The target is a thioesterase from Aeromicrobium sp. PE09-221: MPIPADHARWWSTTMPVWRTSVDVLGHMTAAHYAAIYEEVSMEFFSAITGQEDPSYVNAQTTIDYRREVLHRLSPIEIRVAITRMDDSSFEMTMVLLNREQSVCSMARNHYVAWDRFERGRRSLTASEYRALQEHLAIQQE

The starting binder is a nanobody, numbered sequentially along its chain: QVQLQESGGGLVQAGGSLRLSCAASGSTFNLIFMGWYRQAPGKQREFVAISGTRVTNYAGSVKGRFTISRDNAKNTVYLQMNSLEPEDTAVYYCNVLTRREEYWGQGTQVTVSA

Predicted starting complex, target first:
């Protein structure tokens, strides 16, 4: 997974590196990477749509580990952009950096818009589409 | 400052069930993750389960037997433990991760007899 050239311009948030999130070697565990990426995804959706719980289903997650995340290089920054979208689904790419601005990990999530009441795939609303489109990354492939 | 109160531990026969609870009180703004760890005598503390806003994750040894759930209105996390085995015997600790600090409960003993 190549590092996106424009990630410095992406929406971002920070989190601490907790002592409980690292193993005996001082490295963040796979379980905590996954938990952090999903939590950041929820924060991003809330920020761009204004909804606390927009109905998107994560159909696939890919996580790339490049450099260990260490407690002493807390906090981490997670940068988020949309890297592909259509009428009912989108791909989110996240870049995780330590305090020294080194890229430690990347994640790619594939989301499908979901109708809770009909319990099936739905189209993105015009408002949702516009919000996601405002966060499209410069094309990578 | 967050205070944690665990309950629900005890003695149970193999194959039985227990439900642990952990209530967080105090400055409960910024709660991100709530979870459970355990420590058997002579062993290091090990991960059991974690719950964020929508994500859950489990240790492989408890998948399919344990279920973590969360009541955000009460700032309480639960661990439903089914099909208990003697190897599940441990002190179970509640863990809470916030954007500033991490907190641990006092622990509650779970003992599974053969």
């Amino acid at each position: 997974m190549p590092i996106p050239a424009d990630h410095a311009r992406w929406w971002s948030t920070t989190m601490p590196v907790w002592r409980t999130s690292v193993d005996v070697l001082g490295h963040m565990t796979a379980a905590h990477y996954a938990a952090i990426y999903e939590e950041v995804s929820m924060e991003f959706f809330s920020a761009i749509t204004g909804q606390e719980d927009p109905s998107y289903v994560n159909a696939q997650t890919t996580i790339d580990y490049r450099r260990e995340v260490l407690h002493r290089l807390s906090p981490i920054e997670i940068r988020v952009a949309i890297t592909r979208m259509d009428d009912s689904s989108f791909e989110m790419t996240m870049v995780l950096l330590n305090r020294e601005q080194s890229v430690c990990s990347m994640a790619r999530n594939h989301y499908v818009a979901w109708d809770r009441f009909e319990r099936g795939r739905r189209s993105l609303t015009a408002s949702e589409y516009r919000a996601l489109q405002e966060h499209l990354a410069i094309q990578q492939e | 400052q967050v205070q944690l109160q665990e309950s629900g531990g005890g003695l149970v026969q193999a194959g039985g069930s227990l439900r642990l609870s952990c209530a967080a009180s105090g400055s409960t703004f910024n709660l991100i993750f709530m979870g459970w760890y355990r420590q058997a005598p002579g062993k290091q503390r090990e991960f059991v389960a974690i719950s964020g806003t929508r994500v859950t994750n489990y240790a492989g040894s408890v998948k399919g037997r344990f279920t973590i759930s969360r009541d955000n209105a009460k700032n309480t996390v639960y661990l439903q433990m089914n099909s208990l085995e003697p190897e599940d015997t441990a002190v179970y600790y509640c863990n809470v991760l916030t954007r500033r600090e991490e907190y641990w409960g006092q622990g509650t003993q779970v003992t599974v007899s053969a």

The target site combines a strand (Thr13 to Met15), a loop carrying Trp18, and helical stretches around Thr20 and from Ala31 to Glu43. It offers hydrophobic surface beside the acidic Glu38, Glu39 and Glu43. All structures and binding outcomes here come from computer prediction, not measurement. Each design is built on, and compared with, the best design so far.

## Design 1: R99K

Arg99 in the binder's CDR3 hydrogen-bonds to the backbone of target Thr14 and forms a salt bridge with Glu43. Lysine is predicted to boost binding and is kept. It preserves those contacts, hydrogen-bonds to Thr13 and packs on Met15, although binder Glu102 loses its hydrogen bonds to target Thr20. A closer fit along the strand may explain the gain.

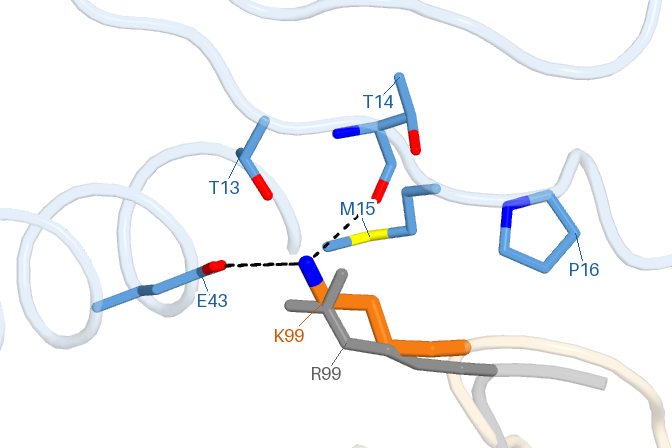
R99K, with the old side chain in gray, the new one in orange, and target Thr13, Thr14, Met15 and Glu43 in blue. Here and below, any dashes link polar atoms that lie close in one sampled model; the description keeps to bonds found in a majority of the models.

## Design 2: G52N/V55T

In CDR2, Gly52 just grazes target Glu39, while Val55 rests on Ala35 and Glu38. The pair gives a large predicted loss and is dropped. No reliable pose emerges. Asparagine may crowd the helix, or threonine may be too polar for its patch.

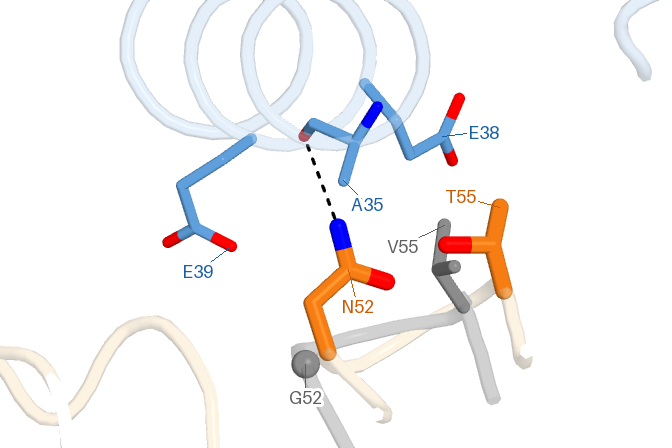
G52N/V55T beside target Ala35, Glu38 and Glu39.

## Design 3: F33I

Phe33 in CDR1 lies against target Trp18, Ala35 and Glu39. The isoleucine version outperforms in silico and becomes the best design so far. Ile33 keeps only Trp18 and Ala35, but binder Ile50 now reaches target Ala31 and His32, and binder Asn57 reaches Ala31. A more compact hydrophobic side chain probably lets CDR2 settle closer.

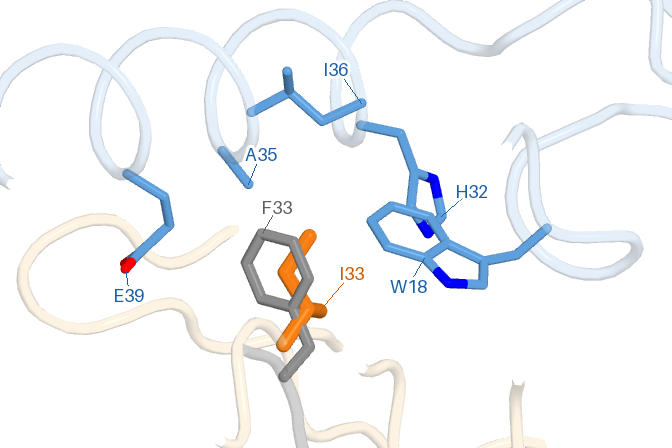
F33I with target Trp18, His32, Ala35 and Glu39.

## Design 4: R54I/T98F

Arg54 in CDR2 packs on target Glu38 and Met42 and pairs with Asp53, but sits near the like-charged Arg116. Thr98 in CDR3 hydrogen-bonds through its backbone to target Trp18. This design is predicted to bind far worse and is discarded. Its placement is uncertain, so the lost salt bridge cannot be separated from possible crowding by phenylalanine.

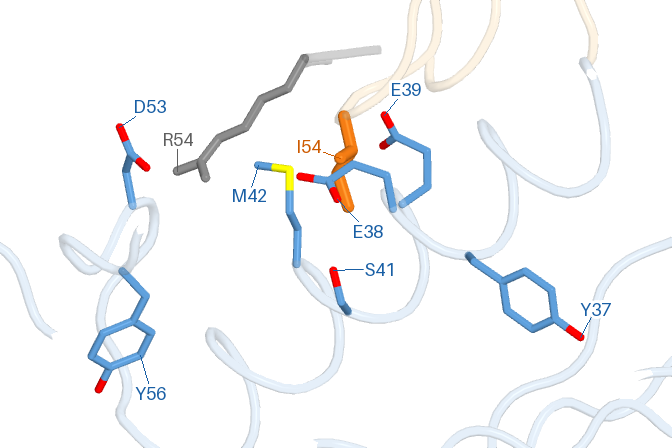
R54I, laid onto the earlier pose, near target Glu38, Met42 and Asp53.

## Design 5: I33F/V55F/L97M/K99R

Ile33 touches target Trp18 and Ala35, Val55 touches Glu38, and CDR3's Leu97 touches Trp18. Lys99 links the target strand to Glu43. Together the changes are predicted to diminish binding sharply, and none is kept. Phe33, Phe55 and Met97 all reach additional target residues, yet Arg99 leaves Met15, and binder Ile50 and Asn57 lose their hold around target Ala31. The aromatic rings may prop the surfaces apart, which would fit Design 3.

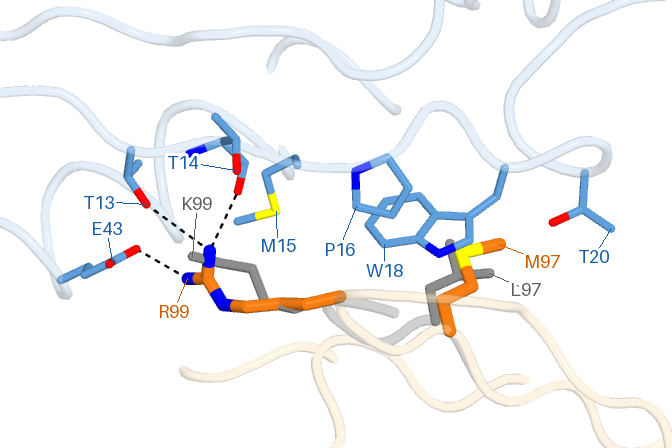
K99R and L97M with target Thr14, Met15, Trp18, Thr20 and Glu43.

## Design 6: I50T

Ile50 in CDR2 covers target Ala31 and His32. Threonine underperforms badly in silico, so isoleucine stays. Thr50 makes no lasting contact, the pose shifts, and binder Ile33 and Asn57 also lose their packing. Hydrophobic contact here appears to steady the neighboring interface.

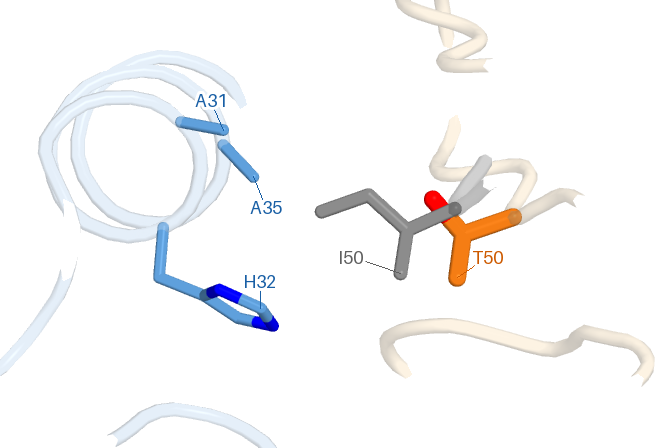
I50T opposite target Ala31, His32 and Ala35.

## Design 7: G52Q/T53N/K99E/E102D

Gly52 brushes target Glu39, while Thr53 hydrogen-bonds to it and packs on Met42. Lys99 binds the strand and Glu43, and CDR3's Glu102 engages Trp18, Arg19 and Thr20. The result is a large predicted loss, and the set is dropped. The model finds no dependable pose. Placing a negative charge beside target Glu43 is a plausible cause, though any of the changes could contribute.

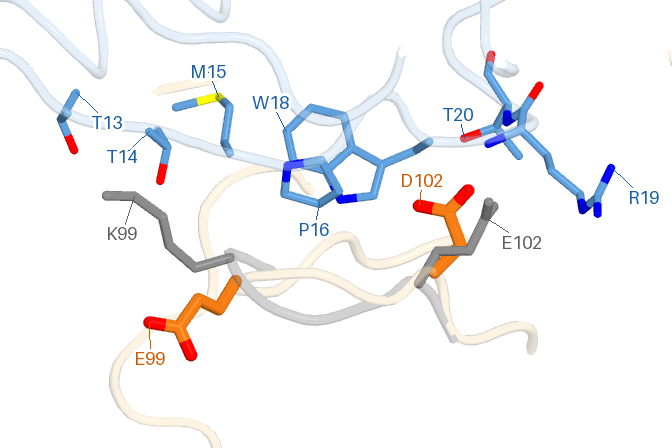
K99E and E102D, laid onto the earlier pose, near target Thr14, Met15, Trp18, Arg19 and Thr20.

## Design 8: R54Y

Arg54 still contacts target Glu38, Met42 and Asp53, with Arg116 close by. Tyrosine leaves predicted binding essentially unchanged and is not adopted here. It packs only on Met42. Losing the salt bridge may be offset by relieving repulsion from target Arg116.

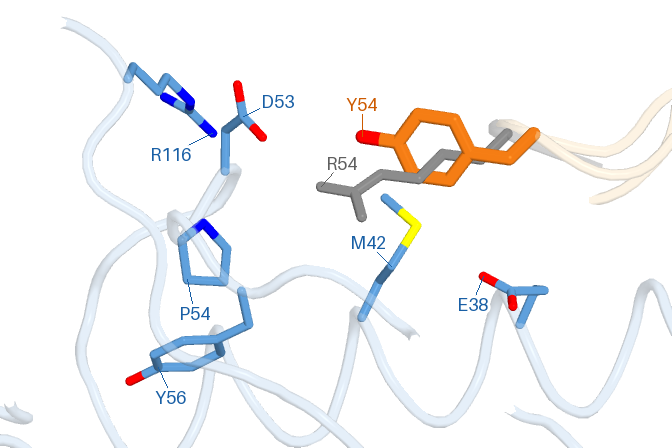
R54Y with target Glu38, Met42, Asp53 and Arg116.

## Design 9: L31I/T53V/R54Y/K99R

Leu31 in CDR1 has no stable target contact. Thr53 engages target Glu39 and Met42, Arg54 reaches Glu38, Met42 and Asp53, and Lys99 joins the strand to Glu43. This combination is predicted to bind better, and all of it carries forward.

Ile31 still makes no steady contact. Val53 and Tyr54 form backbone hydrogen bonds to target Glu38, with Val53 remaining on Met42. Arg99 keeps the strand contacts and pairs with Glu39 as well as Glu43. CDR2 may have freed Glu39 for arginine, though no single change can be credited.

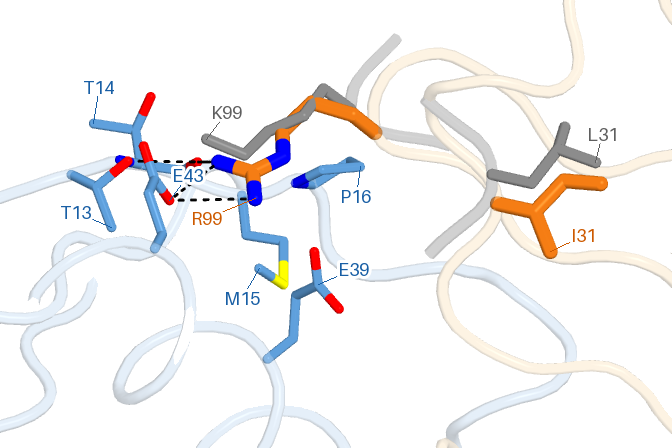
K99R and L31I, with target Thr13, Thr14, Met15, Glu39 and Glu43.

## Design 10: I50H/R99K

Ile50 sits on target Ala31 and His32, while Arg99 spans the strand, Glu39 and Glu43. A steep predicted loss follows, and neither change is kept. His50 loses Ala31, and Lys99 loses Met15 and Glu39. Since lysine helped earlier, the more polar residue at 50 is the likelier culprit, although the preference at 99 may have shifted with CDR2.

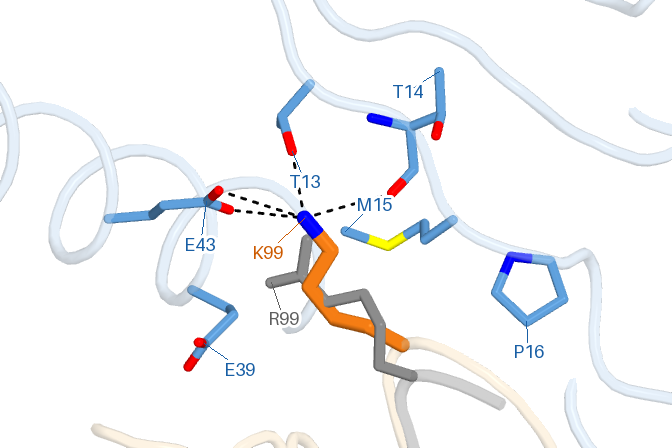
R99K beside target Thr14, Met15, Glu39 and Glu43.

## Design 11: T98N

Thr98 contacts target Trp18 through a backbone hydrogen bond. Asparagine is predicted to diminish binding, so threonine remains. The bond survives, and the contacts do not explain the loss.

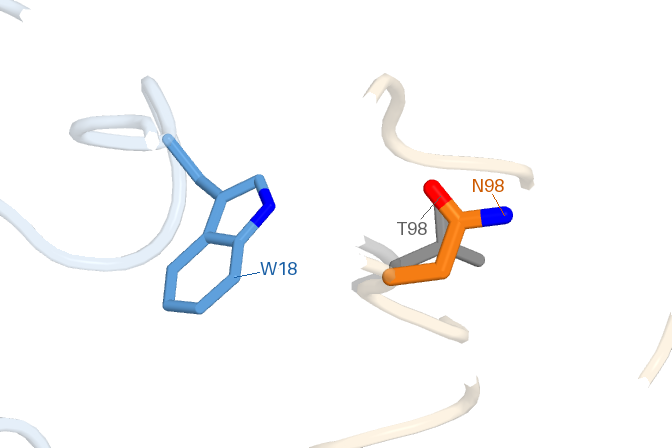
T98N next to target Trp18.

## Design 12: I32A/I33T/G52N/R99S

In CDR1, Ile32 packs on target Met15, Trp18 and Glu39, and Ile33 on Trp18, His32 and Ala35. Gly52 skims Ala35 and Glu38, and Arg99 holds the strand, Glu39 and Glu43. The design underperforms heavily in silico and is set aside. It has no convincing pose, perhaps because hydrophobic packing and a positive charge are removed together.

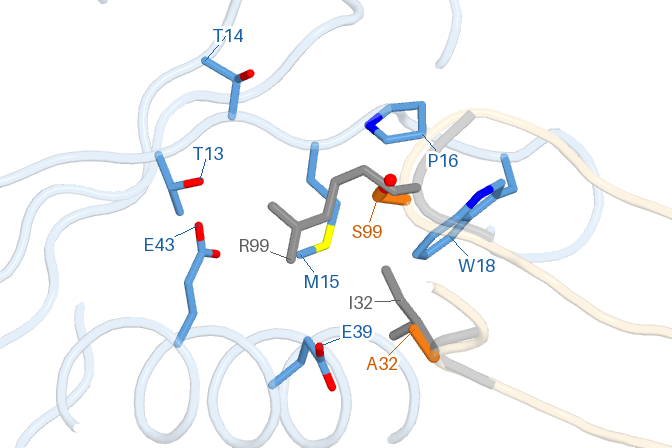
R99S and I32A, laid onto the earlier pose, with target Met15, Trp18, Glu39 and Glu43.

## Design 13: I32P

Ile32 lies against target Met15, Trp18 and Glu39. Proline alone is predicted to bind much worse and is not retained. No trustworthy pose is found. Proline has less reach and restricts the backbone, so it may both weaken packing and distort CDR1.

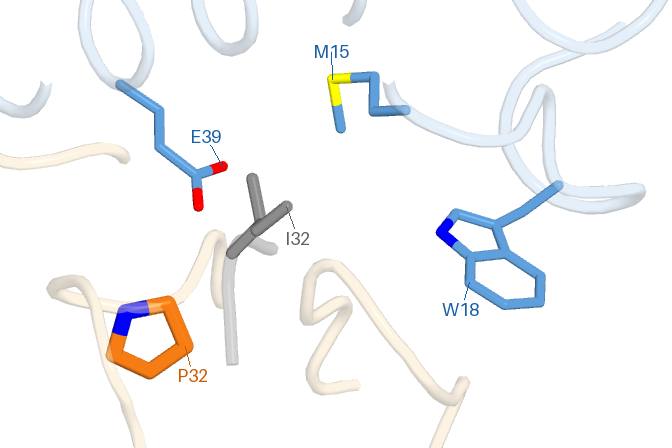
I32P facing target Met15, Trp18 and Glu39.

## Design 14: N57Y

Asn57 in CDR2 touches target Ala31. Tyrosine brings a predicted gain and joins the best design so far. It covers Ala31 and Ala34, while binder Val55 gives up Ala34 and Ile33 gives up target His32. Small alanine side chains probably leave a flat surface that suits an aromatic ring.

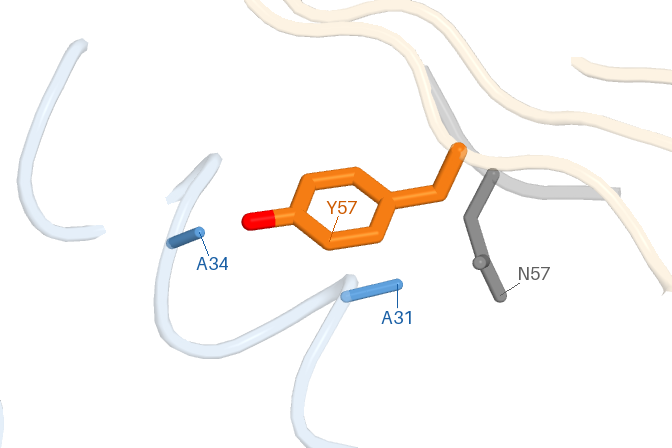
N57Y over target Ala31 and Ala34.

## Design 15: R99Y

Arg99 hydrogen-bonds to target Thr13 and Thr14 and forms salt bridges with Glu39 and Glu43. With tyrosine the predicted loss is large, and arginine stays. Tyr99 packs on Met15 and hydrogen-bonds to the glutamates, but lacks the charge and the bonds to the strand. Neutral hydrogen bonding seems a poor substitute in this acidic spot.

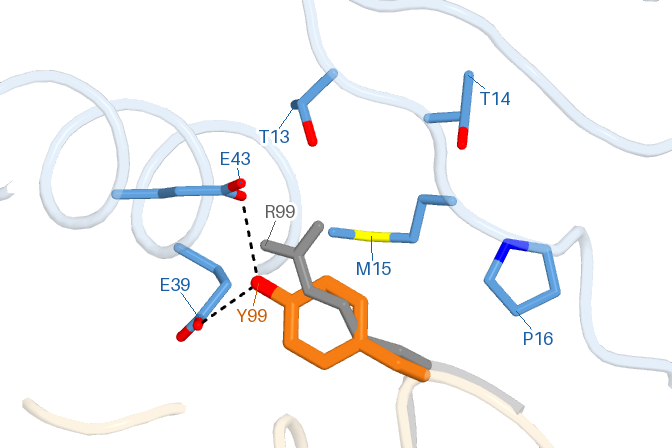
R99Y with target Thr13, Thr14, Met15, Glu39 and Glu43.

## Design 16: F29S/L97M

Phe29 in CDR1 makes no lasting target contact, and Leu97 touches only target Trp18. The pair is predicted to boost binding and carries forward. Ser29 also has no steady contact, whereas Met97 extends across Trp18, Thr20, Ser21 and His32, and binder Asn95 lets go of Thr20. Flexible methionine may fill this space better, though it is never tested alone and also appeared in Design 5.

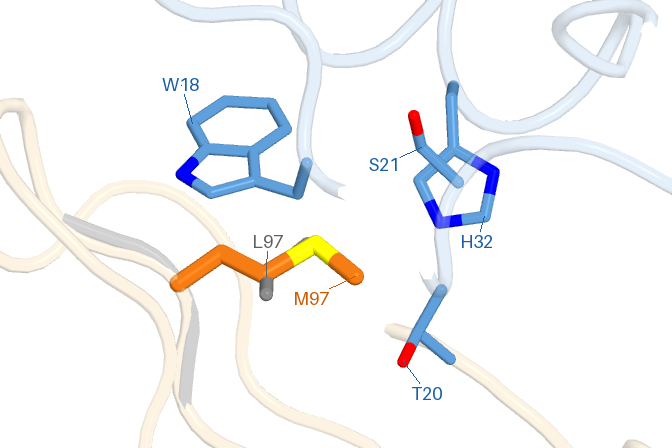
L97M among target Trp18, Thr20, Ser21 and His32.

## Design 17: I32Y/I33Q/V55R/R99N

Ile32 and Ile33 share target Trp18, Val55 contacts Ala35 and Glu38, and Arg99 ties the strand to Glu39 and Glu43. These changes are predicted to diminish binding greatly and are dropped. The binder cannot be placed reliably. Larger, more polar residues on the hydrophobic patch and the missing charge at 99 could each contribute.

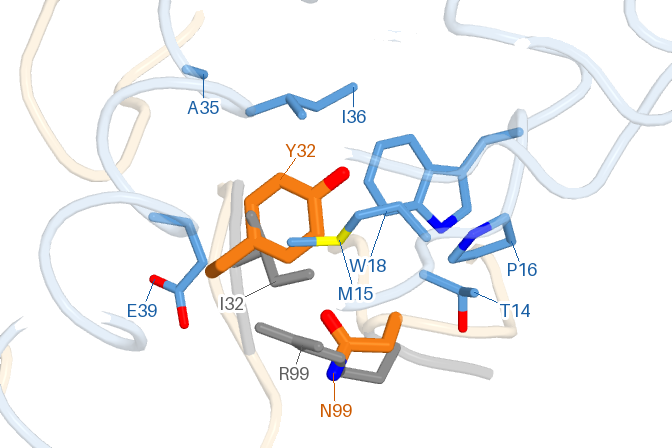
R99N and I32Y, laid onto the earlier pose, near target Met15, Trp18, Ala35 and Glu39.

## The resulting binder

Design 16 is the best overall, with a confidently modelled interface, and is predicted to bind far better than the start. It carries F29S/L31I/F33I/T53V/R54Y/N57Y/L97M, with arginine back at 99.

Its sequence is: QVQLQESGGGLVQAGGSLRLSCAASGSTSNIIIMGWYRQAPGKQREFVAISGVYVTYYAGSVKGRFTISRDNAKNTVYLQMNSLEPEDTAVYYCNVMTRREEYWGQGTQVTVSA

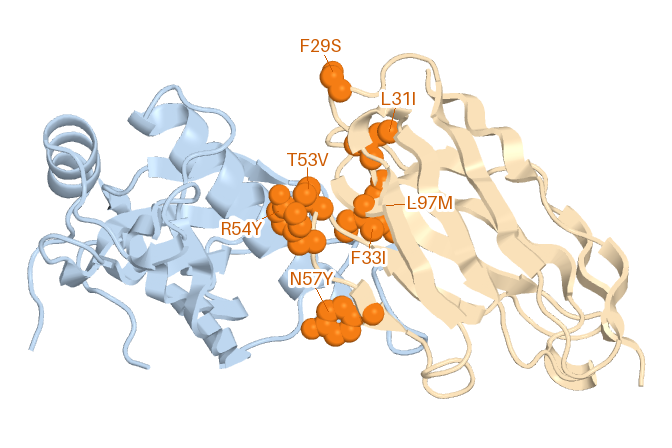
The final complex, with the target in pale blue, the binder in pale orange, and side chains that differ from the start as orange spheres.

## What this target wants

The predictions favor compact hydrophobic side chains at the center: binder Ile32 and Ile33 around target Trp18, and Ile50 on target Ala31 and His32. Binder Tyr57 suits the target's Ala31 and Ala34 patch, and Met97 appears to suit the space by Trp18 and Thr20.

They also favor a long, positive side chain at binder position 99, reaching both the target strand and Glu43. Lysine or arginine can serve, depending on the surrounding residues. Binder positions 53 to 55 hold target Glu38 through backbone hydrogen bonds, while Thr98 and Glu102 secure the stretch from target Trp18 to Thr20.

The predictions argue against polar residues at 50, proline at 32, asparagine at 98, phenylalanine at 33 and removing the positive charge at 99. Every design that enlarged Gly52 also fared poorly in silico, although always alongside other changes.